Mutating a minibinder against a Ceceduovirus head vertex protein

The starting design was a 92-residue helical minibinder that laid its first two helices against the head vertex protein of Ceceduovirus, or possibly one domain of it.

Target sequence: MEMKSSEIHKKITEKREALIQNALNFVYEYLLKKTNDYNVTVSIPNDIIPTEIRPALIERLVKDGYGVSWSKSNDMYSSYTRLVVVINE

Starting binder: SLEELKEEFKEANKEFRKLLKELFEEFAKGKKNSEALDIAFEALDLVEEIEKIIKSDESTEEKIKKLKKLNKELKKTIKAFKKKLRELKESN

Predicted starting complex, target first:
Amino acid sequence: MEMKSSEIHKKITEKREALIQNALNFVYEYLLKKTNDYNVTVSIPNDIIPTEIRPALIERLVKDGYGVSWSKSNDMYSSYTRLVVVINE
Amino acid sequence: SLEELKEEFKEANKEFRKLLKELFEEFAKGKKNSEALDIAFEALDLVEEIEKIIKSDESTEEKIKKLKKLNKELKKTIKAFKKKLRELKESN
């Protein structure tokens, strides 16, 4: 199968964009499920987000007006990093 | 014991995170399921609640009581999530 460099680049870019959009939609849907007054923050295990899209995901969330931070769970019962997304108003 | 309940939580949470990664892989294939998402969100909320209890100032006895209930609920939710995820993987 013959594929030009420009087509490979385009397909890789489209795949990355789809992954970013899927992660964004997951965050938006989770935020919408939290009721307004009591749930303005979501925390998502970082390791479920593909590494290659994490900077772009954070950039887009910040651009959309959300506060974004990392929370480390460094105790004996939980050892992973969480992406914390906060509704800024 | 409290430590046994914490370990049960740790293992359940590890399994859940693995299943969440599989859900994202299905998203990349263009598959989506609102029921699987809803169950995933319920499990995420349970994980946060359990972590809050573990970190709280409550007595060991109170933590044990709450964790027994919540670990059971988390395992049930993960089982339901796994079932929906399996159905999603088999669908088009």

In the middle of the interface, binder L20, F24, L37, F41 and L44 covered a patch formed by target A23, F26, Y30, P45 and I48. Around them, the binder's acidic side chains paired with target K33, K34 and R82, its R17 paired with target D47, and the early part of helix 1 rested against target Y77.

Nothing here was measured: the structures are models, and each effect on binding reflects a computed judgment of the interface. At each step, a script made a mutation in the incumbent, the best design so far, and the result was compared with that incumbent.

Step 1. L44→A was predicted to weaken binding severely. This helix 2 leucine had nestled against target F26, Y30 and P45, and with alanine the binder could no longer be placed reliably. Shortening the side chain probably left a hollow in the hydrophobic center.

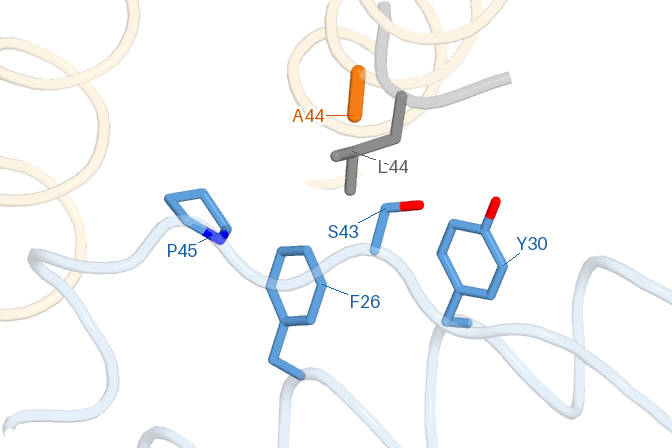
L44→A beside target F26, Y30 and P45, with the old side chain gray, the new one orange and target residues blue. Dashes in these pictures mark polar contacts in a single prediction; the text counts only contacts that most of the models share.

Step 2. K21→E, in helix 1, was computed to be unfavorable. The lysine had lain along target D47 and I48, whereas the glutamate variant had no dependable placement. A negative charge so near D47 was plausibly repelled.

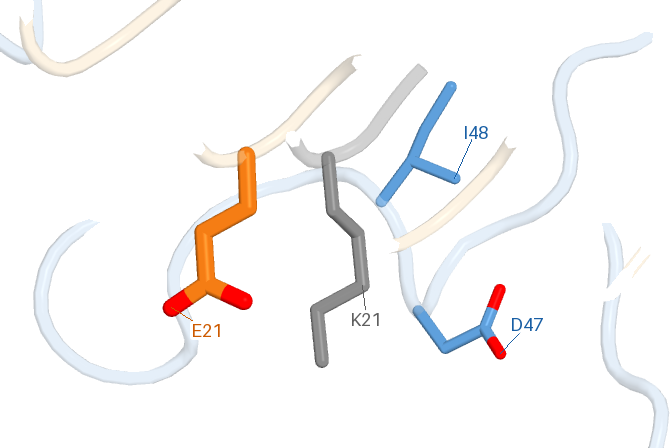
K21→E with target D47 and I48.

Step 3. With F41→S in helix 2, binding was predicted to weaken. The phenylalanine had spread across target F26, E29, Y30 and K33, but serine only grazed Y30 and K34, and binder L44 lost touch with target F26. A small polar group apparently could not replace the ring's broad surface.

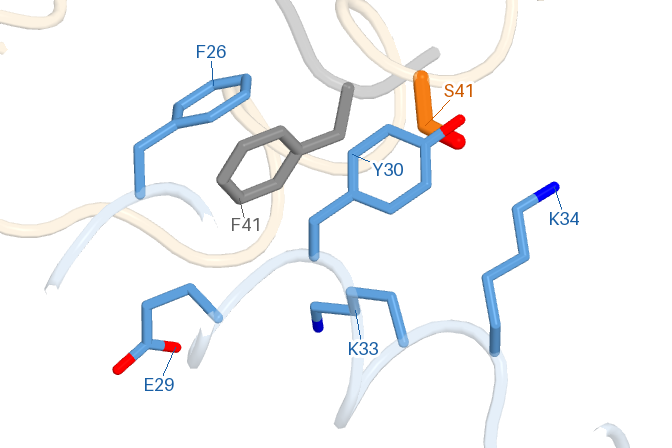
F41→S with target F26, E29, Y30 and K33.

Step 4. E48→Q left predicted binding about the same. This helix 2 position gave up its salt bridge to target K34 and merely skimmed target T41 and S43. The bridge seemed dispensable, perhaps because exposed charges are nearly as well satisfied by water.

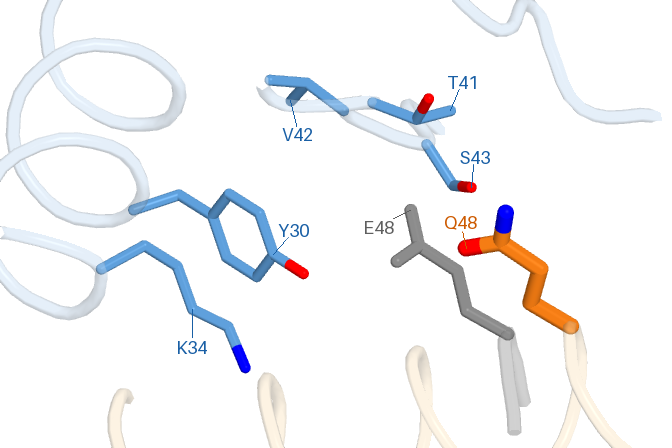
E48→Q near target K34, T41 and S43.

Step 5. K32→R was predicted to strengthen binding, and this design became the incumbent. The lysine, in the loop between the two helices, had made no lasting contact, and arginine only brushed target N25. Meanwhile, binder F27 settled against target F26. The benefit may have been indirect, since the arginine's own contact explained little.

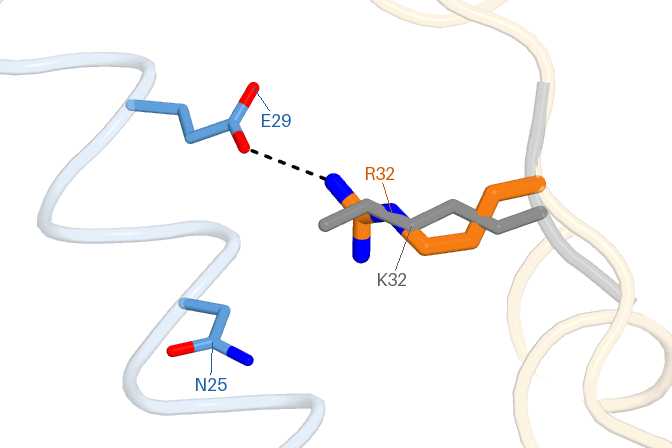
K32→R near target N25 and E29.

Step 6. E48→T was computed to be roughly neutral. The bridge to target K34 disappeared again, leaving threonine in faint contact with target S43. Like glutamine before it, threonine suggested that this position did not need a charge.

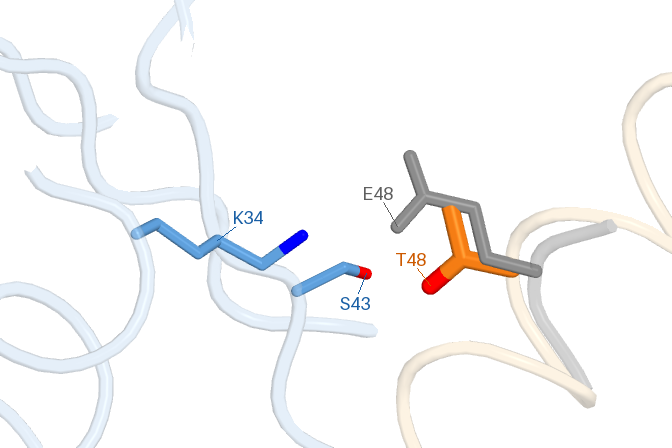
E48→T with target K34 and S43.

Step 7. F24→H was computed to be strongly unfavorable. In helix 1, the phenylalanine had sat among target A23, F26 and I48, and with histidine the position of the binder became uncertain. A smaller ring whose nitrogens need hydrogen-bond partners was probably a poor match for this nonpolar site.

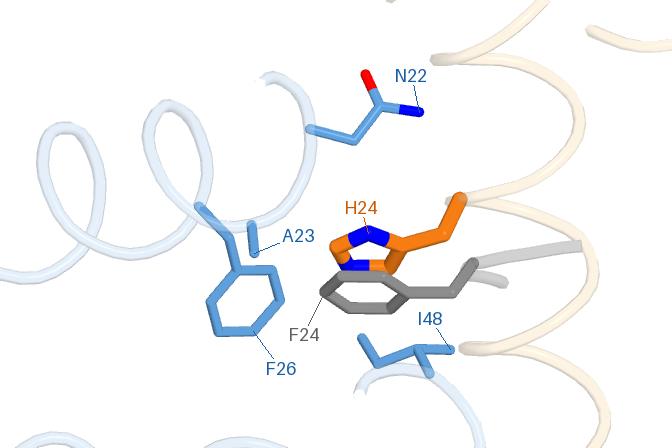
F24→H among target A23, F26 and I48.

Step 8. K55→E made no appreciable difference to predicted binding. In the incumbent, this helix 2 lysine only skirted target K72 and N74. Glutamate leaned on N74 and hydrogen-bonded to its backbone, but a new bond at the exposed rim evidently added little.

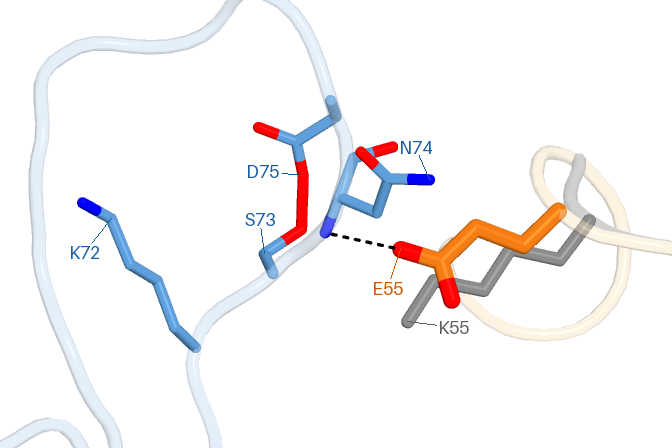
K55→E beside target K72 and N74.

Step 9. F24→W was predicted to weaken binding. Tryptophan kept the contacts with target A23, F26 and I48 and also reached P50, but binder F27 came away from target F26. The larger ring may have displaced its neighbor. Together with histidine, it suggested a site particular about both size and polarity.

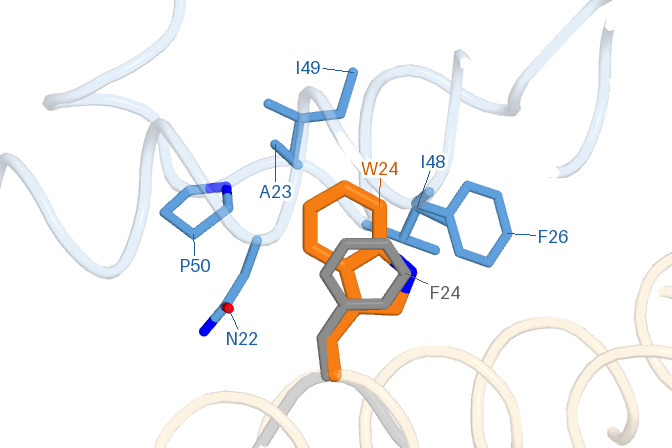
F24→W with target A23, F26, I48 and P50.

Step 10. For D38→W in helix 2, the computed effect was negligible. A salt bridge to target K33 gave way to a ring lying against the same lysine, while binder D45 picked up a bridge to it. That exchange may have offset the loss.

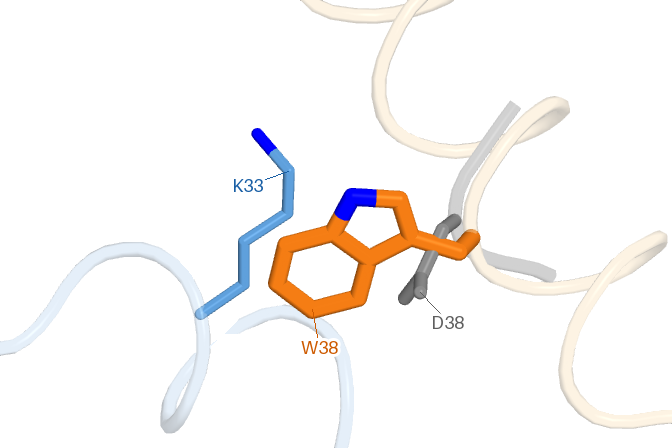
D38→W next to target K33.

Step 11. V47→I left binding essentially unchanged in the prediction. This helix 2 valine had no regular partner on the target, and isoleucine just reached target Y80. A few contacts along helix 1 dropped away without an evident cost.

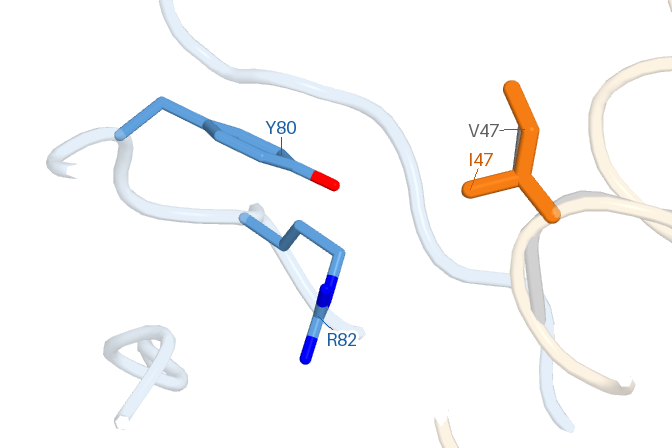
V47→I near target Y80 and R82.

Step 12. A large weakening of binding was predicted for L20→N. In helix 1, the leucine had touched target F26, P45 and I48, while asparagine retained only I48. The amide probably both underfilled the space and brought polarity into a hydrophobic patch.

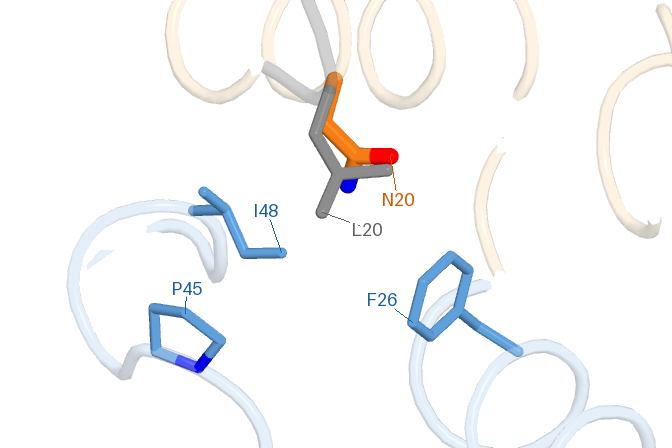
L20→N with target F26, P45 and I48.

Step 13. E7→N was computed to be neither favorable nor unfavorable. Both side chains, near the start of helix 1, made only glancing contact with target Y77, so there was presumably little to gain or lose.

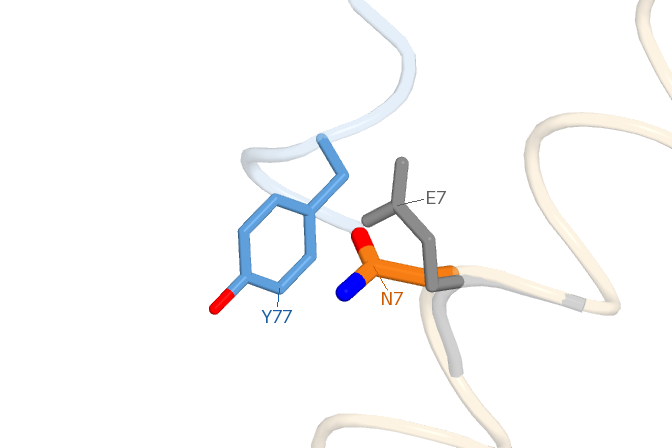
E7→N beside target Y77.

Step 14. L37→N was computed to be favorable and joined R32 in the new incumbent. Like leucine, the asparagine in helix 2 rested against target F26, but it also hydrogen-bonded to target E29. Elsewhere, binder K21 gained a salt bridge to target D47 and binder L23 reached target F26, although contacts with target P45 and Y80 were lost. The same exchange had been costly at position 20; here, at the edge of the patch, the amide had a polar partner, which may explain the difference.

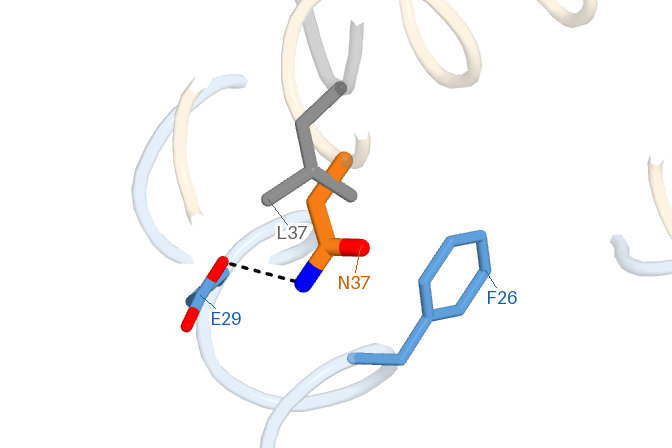
L37→N with target F26 and E29.

Step 15. R17→S was predicted to weaken binding. The arginine in helix 1 had formed a salt bridge with target D47 and lain against target Y80, whereas serine only grazed target I48. Charge and reach were lost together, so either could have been responsible.

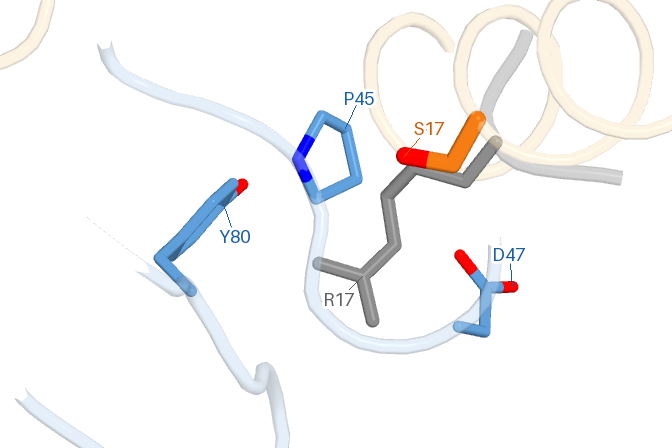
R17→S near target P45, D47 and Y80.

Step 16. F27→W, late in helix 1, came out as unfavorable in the computation. Tryptophan preserved the contacts with target L19, N22, A23 and F26, including a backbone hydrogen bond involving N22. However, binder L23 and F24 lost target F26, and binder A28 lost target L19. The extra bulk probably disturbed the surrounding fit.

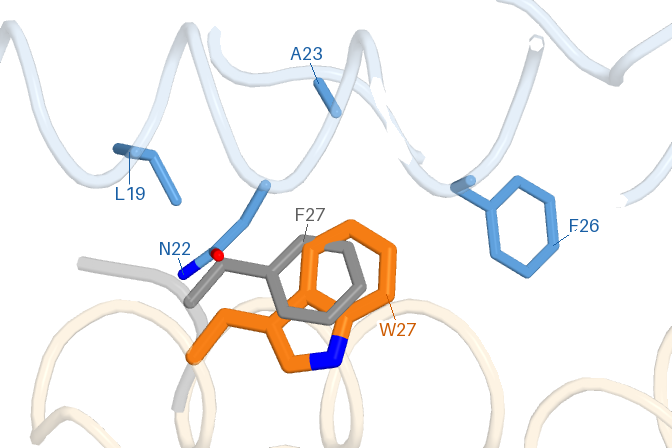
F27→W against target L19, N22, A23 and F26.

Step 17. K6→L was predicted to strengthen binding and was carried forward with R32 and N37. Both side chains lay against target Y77 at the start of helix 1, but leucine may have offered the ring a better nonpolar surface. Binder N13 regained its hydrogen bond to target Y80 and binder R17 returned to target P45, while binder L20 and L44 each shed some contact. R17 also lost its bridge to target D47, hinting that its reach mattered apart from its charge.

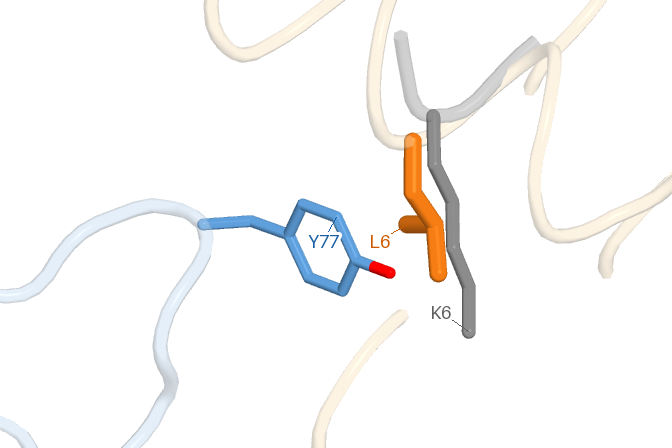
K6→L beside target Y77.

Step 18. For F27→R, the prediction was weaker binding. Arginine stayed against target F26 and formed a salt bridge with target E29, but gave up L19, N22 and A23. Binder K21 also lost target D47, as binder R17 regained it. With tryptophan also having fared worse, phenylalanine's compact, nonpolar shape seemed the best fit of those tried.

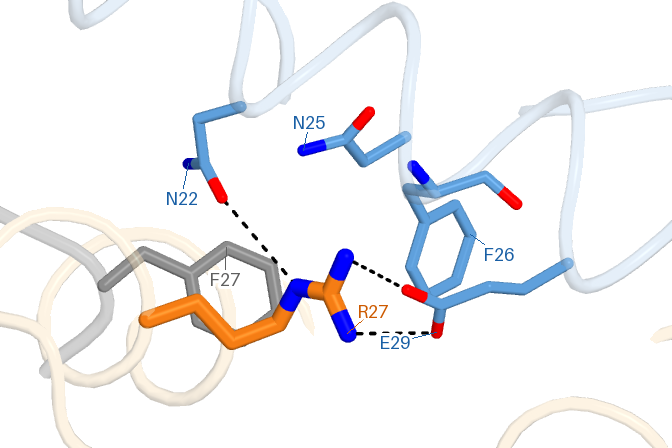
F27→R near target N22, F26 and E29, with the old binder laid onto the new pose.

Step 19. A28→S produced no real change in predicted binding. Both small side chains, at the end of helix 1, touched target L19, and the added hydroxyl was apparently tolerated. The incumbent kept its alanine.

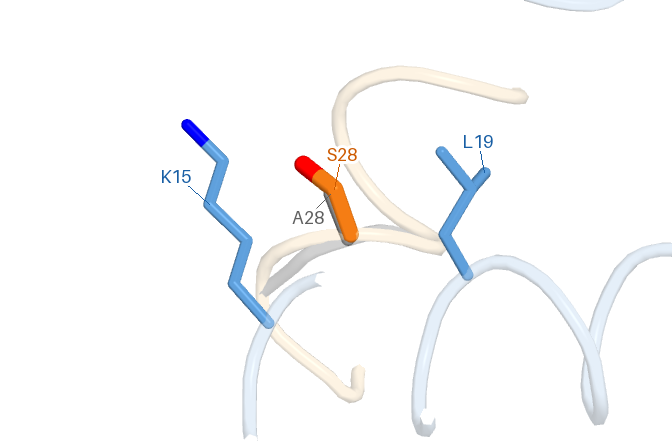
A28→S with target K15 and L19.

The best design overall carried K6→L, K32→R and L37→N. It was predicted to bind far better than the start, with a confidently modelled interface in which binder R32 now touched target N22 and formed a salt bridge with target E29.

Final binder: SLEELLEEFKEANKEFRKLLKELFEEFAKGKRNSEANDIAFEALDLVEEIEKIIKSDESTEEKIKKLKKLNKELKKTIKAFKKKLRELKESN

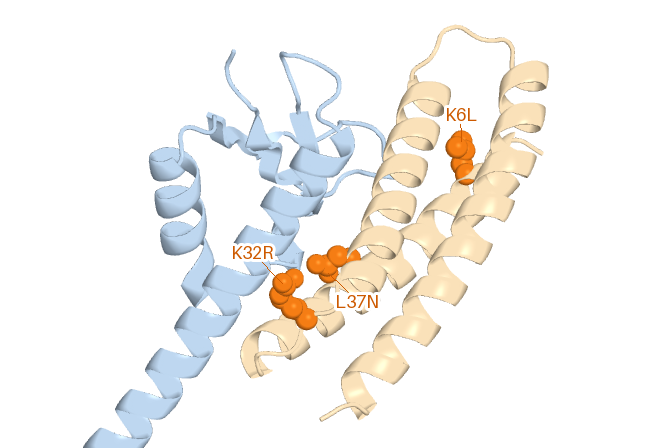
The final complex, with the target pale blue, the binder pale orange and side chains that differ from the start as orange spheres.

For this target, the predictions favored close hydrophobic cover of the surface around its F26, Y30, P45 and I48, supplied by binder leucines at 20 and 44 and phenylalanines at 24, 27 and 41. Around that center, they favored long, basic side chains at binder 17 and 21 near target D47, arginine at 32 and asparagine at 37 near target E29, and leucine at 6 against target Y77. Binder positions 7, 28, 38, 47, 48 and 55 tolerated the substitutions tried. The changes to avoid, by these predictions, were small or polar residues in the center, tryptophan at 24 or 27, a short side chain at 17, and an acid at 21 facing target D47.